The starting design is a nanobody modelled against a TtsA-like glycoside hydrolase family 108 domain-containing protein. All structures and outcomes here are computed, reflecting predicted interface quality with no experiment behind them.

Target sequence: MSLTFDTAFDRLIGHEGKFTEDPKDRGNWTTGVIGKGQCKGTNYGISAMTYPDLDIRNLTLDQAKAIYKRDWWDRINADDLHPAIVFQVWDFAVNAGMGTAKRKLQKSVNVAEDGIIGPMTIKAIKKADLNDVLLKFNAAKLKHYTSLSNWQRYGKGWTNRTADQLLYAALDN

Starting nanobody: QLQLVESGGGLVQAGGSMRLSCAASRNVEDDEVGWHRQAPGKQRELVAKIAISSTYYADSVKGRFTISRDNTKNTVYLQMNSLKVEDTAVYYCAAPVDYLSPDYWGQGTQVTVSS

Folding the sequences together gives this model.
Amino acid sequence: MSLTFDTAFDRLIGHEGKFTEDPKDRGNWTTGVIGKGQCKGTNYGISAMTYPDLDIRNLTLDQAKAIYKRDWWDRINADDLHPAIVFQVWDFAVNAGMGTAKRKLQKSVNVAEDGIIGPMTIKAIKKADLNDVLLKFNAAKLKHYTSLSNWQRYGKGWTNRTADQLLYAALDN
Amino acid sequence: QLQLVESGGGLVQAGGSMRLSCAASRNVEDDEVGWHRQAPGKQRELVAKIAISSTYYADSVKGRFTISRDNTKNTVYLQMNSLKVEDTAVYYCAAPVDYLSPDYWGQGTQVTVSS
Repeated sequence: MSLTFDTAFDRLIGHEGKFTEDPKDRGNWTTGVIGKGQCKGTNYGISAMTYPDLDIRNLTLDQAKAIYKRDWWDRINADDLHPAIVFQVWDFAVNAGMGTAKRKLQKSVNVAEDGIIGPMTIKAIKKADLNDVLLKFNAAKLKHYTSLSNWQRYGKGWTNRTADQLLYAALDN
Repeated sequence: QLQLVESGGGLVQAGGSMRLSCAASRNVEDDEVGWHRQAPGKQRELVAKIAISSTYYADSVKGRFTISRDNTKNTVYLQMNSLKVEDTAVYYCAAPVDYLSPDYWGQGTQVTVSS
């Protein structure tokens, strides 16, 4: 199965979609600090915290797609990695942060978790069994989520998303 | 564990310049890193933040302060120009472990601007 950015984006939008301004979510604040700055919200999963100058409420689907391509998809070494791995890393990065996603990919292949997907990391990934990488990445993701102090607020959503990602991994392998 | 260590603070005359450094224990290229300050008797406030493809500056420092990073040194800088007495504060570096989690904090560096 061929997995492209267009397919990855379509999958993502199925989970993200709607504008939200929940003031209890630090991501909706331009400062990333609840109660400080402006509560401009999140739209298509694009947050005021990451893009404090962006007009979140009026963000179009095409603008969101361009942002996901430029700032997220293109920051992963997509050309050097199996598409199934790229999608898994990208989806986690959008939800938990690019640095965290890269470090958990490194954990899944037992290399230094320095956040730099360089030649040694790529070599280790290519040497590993694809299904092992996908399973270990999602295991590391779940252990990461259960370690977070905000698990009570977000854990159900994170767990459901991880289950969907496991189904995609089974499809894409 | 992420560790953050601030340096570069000290005494400076009003109108002067100073550069603060935040040394991280690992690469933070893909992480959001912020500079905060707390003046005596005031609440801590975000001063500047560097994220994936954007920066943020508080209105009180726009045009005078510049946040940047040198990923080869795992260091985030705050260049402070045209300093004012009201910029006197302890400056803290902070970064999130996870997008939705509380930040890691440095211990702070004192900046004192004399008239």

Numbering runs sequentially along each chain, not by an antibody scheme, and all mutations are in the binder. In CDR1, Asp30 and Asp31 face a basic patch formed by target Arg75, Lys102 and Arg103. CDR2 lies along target Met49, Thr50 and Pro52 and reaches the helix bearing Asp71. CDR3 pairs its backbone with target Ala96 and extends to target Trp158.

What does E32K/S53D/S101G do to the starting design?

It is predicted to be strongly deleterious. The mutant cannot be placed reliably, so only the old contacts offer clues. Binder Glu32 hydrogen-bonds to target Thr50, Ser53 to target Asp71, and the Ser101 backbone to target Arg26. An aspartate at 53 may repel target Asp71, though any of the three mutations could contribute.

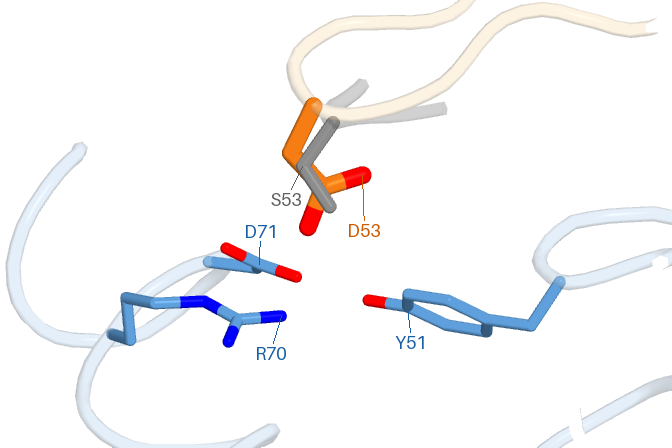
S53D laid onto the starting pose near target Arg70 and Asp71, with the old side chain gray, the new one orange and target residues blue. Dashes in these pictures mark polar contacts in a single prediction; the text follows the consensus of the predictions, so the two can differ.

How does D30Y/D31W/I52K fare?

This is a far poorer predicted binder, with no dependable pose. The aromatic residues remove both carboxylates that pair with the target's basic patch, while Lys52 puts a positive charge where isoleucine rests against target Arg75. Mismatched charge is a plausible cause.

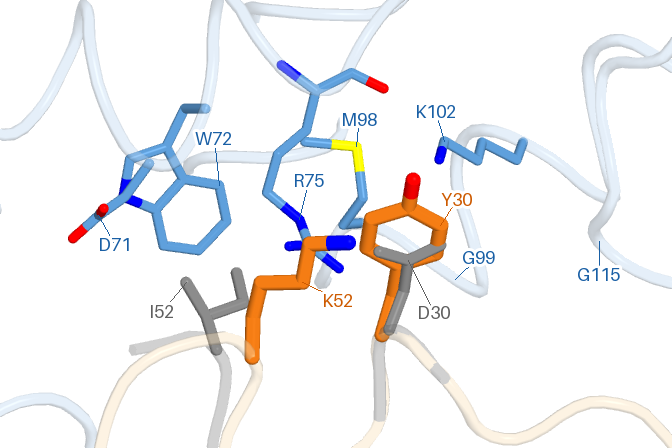
D30Y and I52K overlaid on the starting pose, near target Trp72, Arg75 and Lys102.

What about N27S/E29I/D98L/D103N?

The set is predicted to be strongly deleterious, and its placement is uncertain. Originally, binder Asn27 touches target Ile116, Glu29 grazes target Arg75, Asp98 hydrogen-bonds to target His144, and Asp103 forms a salt bridge with target Arg26. Removing three acids together may suit these basic and polar partners badly.

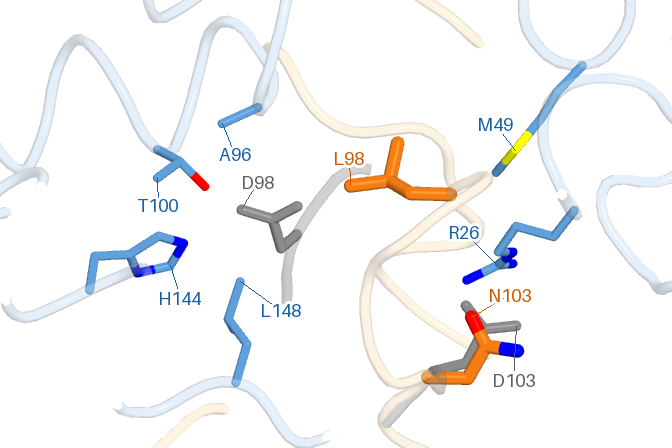
D98L and D103N overlaid on the starting pose, near target Arg26, Ala96 and His144.

How does D31Q/K49S/I52H/L100Q compare?

It is a much poorer predicted binder and finds no convincing pose. Gln31 lacks the charge that pairs with target Arg103, and Ser49 is probably too short to replace lysine's bonds to the backbone of target Thr30 and Met49. The other mutations put polar groups where aliphatic side chains meet target Arg75, Tyr154 and Trp158.

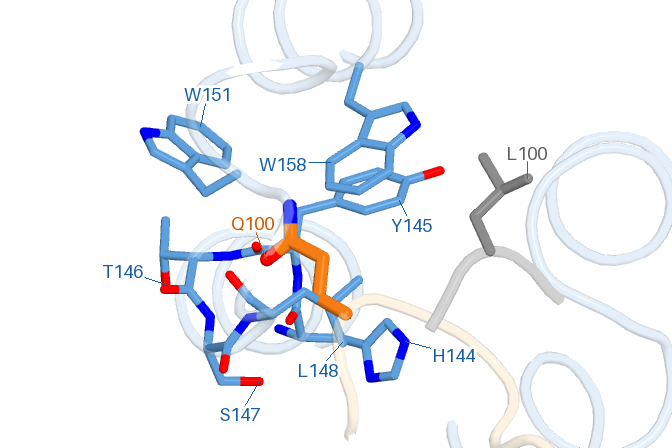
L100Q overlaid on the starting pose, near target Tyr145, Leu148 and Trp158.

What follows from E29Y/D31Q/K49S/D98I?

The prediction is again strongly deleterious, so the starting design remains the running best. There is no trustworthy pose to inspect. The mutant repeats D31Q and K49S and removes two more acids, including the partner of target His144, so lost polar contacts are a reasonable suspicion.

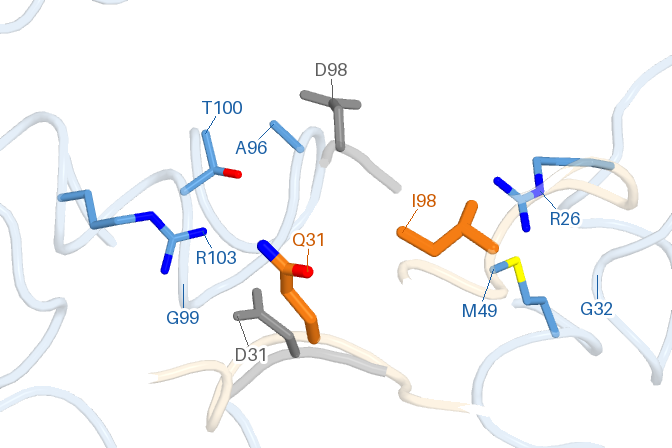
D98I and D31Q overlaid on the starting pose, near target Ala96, Thr100 and Arg103.

What does E32Q do alone?

It is predicted to be beneficial and becomes the running best. Binder Gln32 keeps glutamate's hydrogen bond to target Thr50, while its packing shifts to target Met49. Glutamate has no salt bridge here, so a neutral amide may be easier to bury against this uncharged stretch of loop.

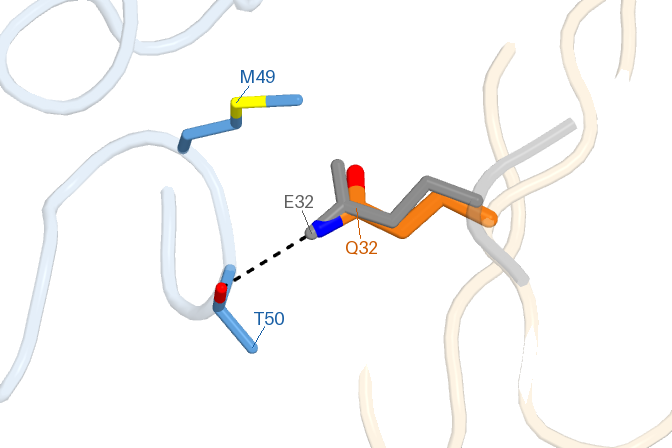
E32Q beside target Met49 and Thr50.

What happens when I52F/P96L/Y99F/L100N is added?

The mutant is a better predicted binder, and all four mutations carry forward. Where isoleucine meets only target Arg75, binder Phe52 also covers target Thr50, Asp71 and Trp72. Leu96 reaches target Met49, whereas proline has no lasting contact. Phe99 keeps tyrosine's packing against target Trp72 and backbone bond to target Ala96. Asn100 retains target Leu148 and Trp158 but leaves Ala96 and Tyr145. Added hydrophobic packing may outweigh the losses, which include binder Asp31's salt bridge, but no single mutation can take the credit.

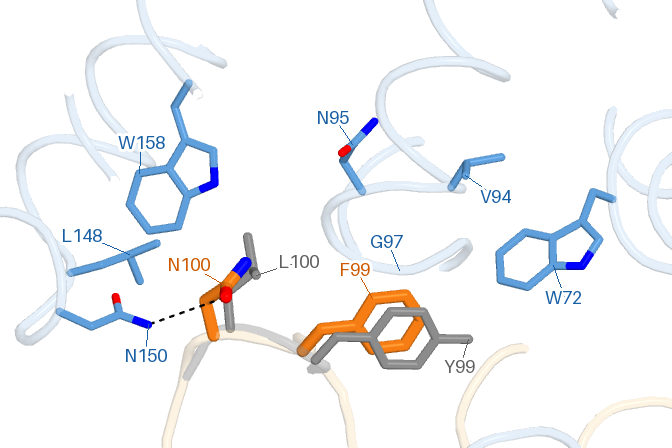
Y99F and L100N among target Trp72, Asn95, Leu148 and Trp158.

How does D30W fare on this background?

It is predicted to be deleterious and is dropped. Binder Trp30 lies against target Arg75, Met98 and Lys102 and gains a backbone bond to target Gly99, but gives up aspartate's salt bridges to target Arg75 and Lys102. Although binder Asp31 regains its own bridge, charge at 30 appears more valuable than bulk.

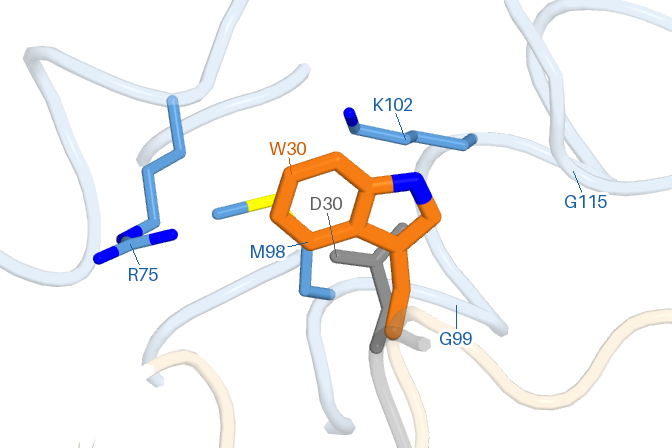
D30W beside target Arg75, Met98, Gly99 and Lys102.

And D31T/F52D/D98M/N100I?

This is a far poorer predicted binder, whose position cannot be settled. Binder Asp52 replaces a well-packed ring with a negative charge near target Asp71, and Met98 removes the carboxylate that bonds to target Thr100 and His144. Either could matter, though neither can be separated from the mutations at 31 and 100.

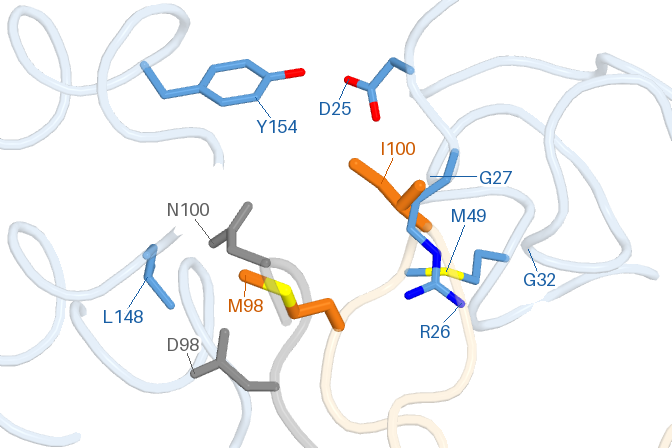
N100I and D98M overlaid on the running best's pose, near target Arg26, Leu148 and Tyr154.

What is the effect of A51L/S101A/D103P?

The trio is predicted to be beneficial and gives a new running best. Binder Leu51 packs against target Thr50, which alanine only brushes. Ala101 stays peripheral, and Pro103 gives up the salt bridge to target Arg26. Elsewhere, binder Asp31 pairs with target Arg103 again, Ser54 meets target Tyr51, and Gln32 moves its hydrogen bond to the backbone of target Met49, which binder Leu96 no longer touches. A better fit along this target loop may explain the gain.

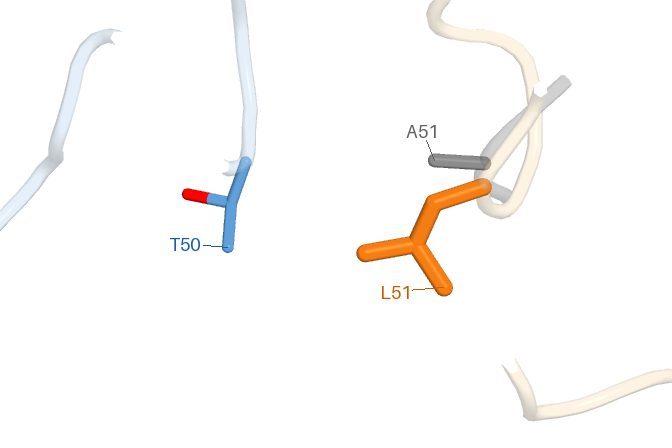
A51L beside target Thr50.

What if A101S restores the serine?

This is predicted to be neutral, so Ala101 stays. Either residue only skims target Leu148, and binder Asp31's salt bridge disappears without evident cost. The preceding gain therefore probably comes from A51L, D103P or both.

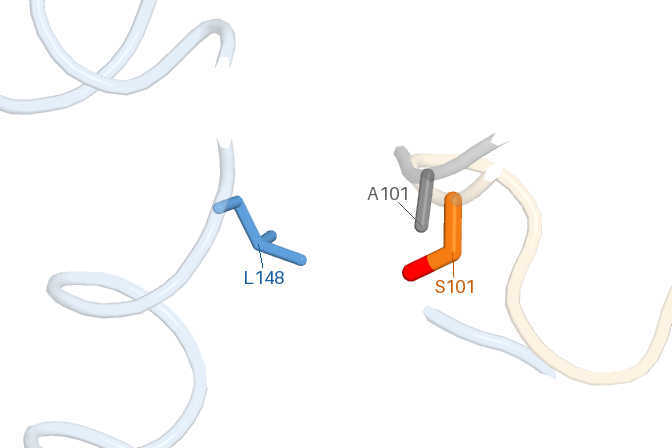
A101S beside target Leu148.

What does D31Y change?

Predicted binding is about the same, and Asp31 is kept. Tyrosine exchanges the salt bridge with target Arg103 for packing against target Gly99. Unlike its neighbour at 30, this binder acid seems dispensable.

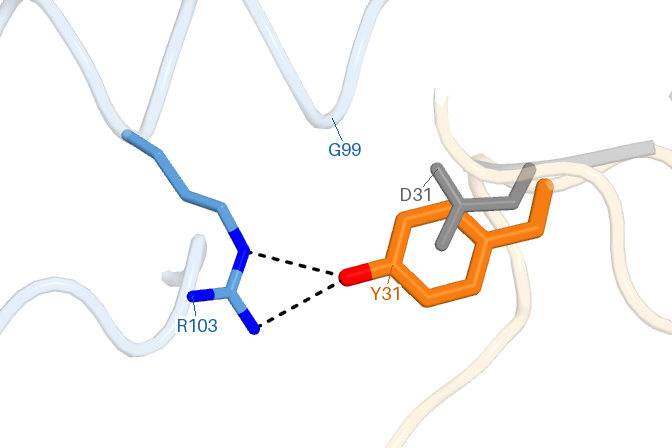
D31Y beside target Gly99 and Arg103.

How does D98N/F99S/N100W compare with the running best?

It is a poorer predicted binder and is set aside. Binder Trp100 reaches well beyond asparagine's contact with target Trp158, adding target Asn95, Ala96, Leu148 and Tyr154. However, Asn98 loses the hydrogen bond to target His144, and Ser99 keeps its backbone bonds but loses the ring's packing against target Met49, Thr50, Trp72 and Gly97. The extra contact at 100 apparently does not compensate.

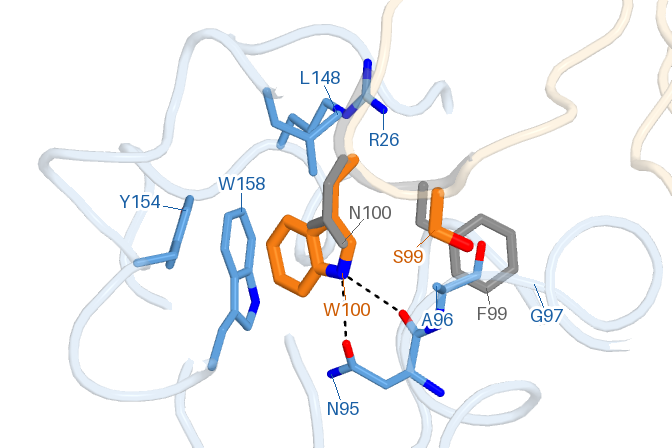
F99S and N100W among target Asn95, Ala96, Tyr154 and Trp158.

Where does F52W/Y56S/D98P lead?

It is predicted to be strongly deleterious. Binder Trp52 keeps phenylalanine's partners and adds target Met98, but Ser56 loses tyrosine's contact with target Thr30 and Thr31, and Pro98 no longer bonds to target His144. Binder Leu51 and Ser54 also lose contacts with target Thr50, Tyr51 and Asp53, suggesting that CDR2 is less well seated.

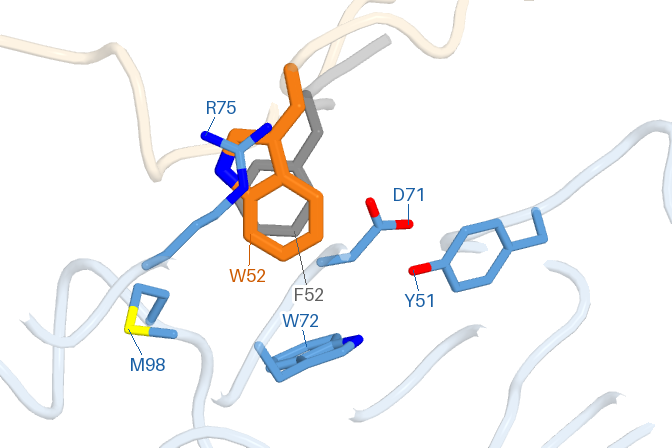
F52W among target Asp71, Trp72, Arg75 and Met98.

What happens when Q32E/L51A/N100L/P103D restores four starting residues?

The reversion is predicted to be deleterious, and the running best stands. Binder Leu100 regains broader packing, including target Tyr145 and Leu148, and Asp103 recovers its bridge to target Arg26. Yet Ala51 hardly reaches target Thr50, Glu32 returns a charge beside that threonine, and Ser54 loses target Tyr51 and Asp53. The fit along this loop plausibly matters more than the recovered CDR3 contacts.

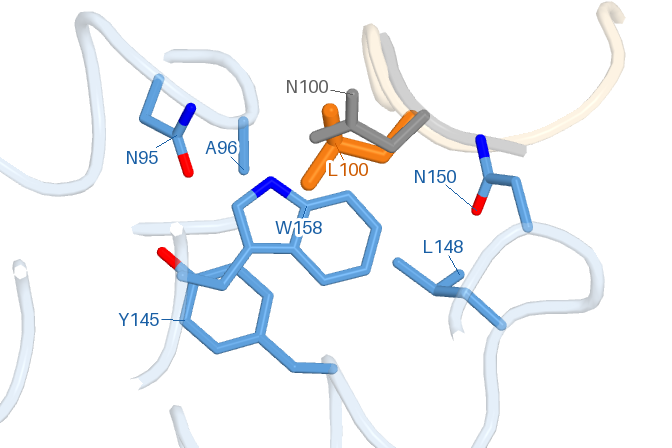
N100L among target Ala96, Tyr145, Leu148 and Trp158.

Which design is best overall?

It carries E32Q/A51L/I52F/P96L/Y99F/L100N/S101A/D103P and is a far better predicted binder than the start, with a confidently modelled interface.

Its sequence: QLQLVESGGGLVQAGGSMRLSCAASRNVEDDQVGWHRQAPGKQRELVAKILFSSTYYADSVKGRFTISRDNTKNTVYLQMNSLKVEDTAVYYCAALVDFNAPPYWGQGTQVTVSS

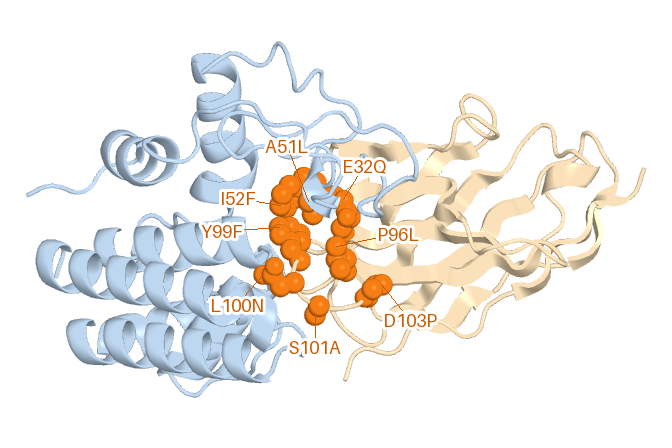
The final complex, with the target pale blue, the binder pale orange and side chains that differ from the start as orange spheres.

What does this target want from a binder?

The predictions favor an acid at binder position 30, paired with target Arg75 and Lys102, and a neutral amide at 32, beside target Met49 and Thr50. Single mutations support both choices, and show that 31 and 101 tolerate some change.

Less directly, combined mutations favor leucine at 51 against target Thr50, phenylalanines at 52 and 99 around target Trp72, and aspartate at 98 bonded to target His144. The best design also keeps binder Lys49, Ser54 and Tyr56 against the target's loops, the backbone of 99 paired with target Ala96, and Asn100 against target Trp158.

The predictions disfavor trading the charge at 30 for bulk. They also go against combinations that put acids near target Asp71, strip several polar contacts at once, or shrink the rings at binder 56 or 99 to serine. Extra contact from a larger side chain does not by itself make a better predicted binder.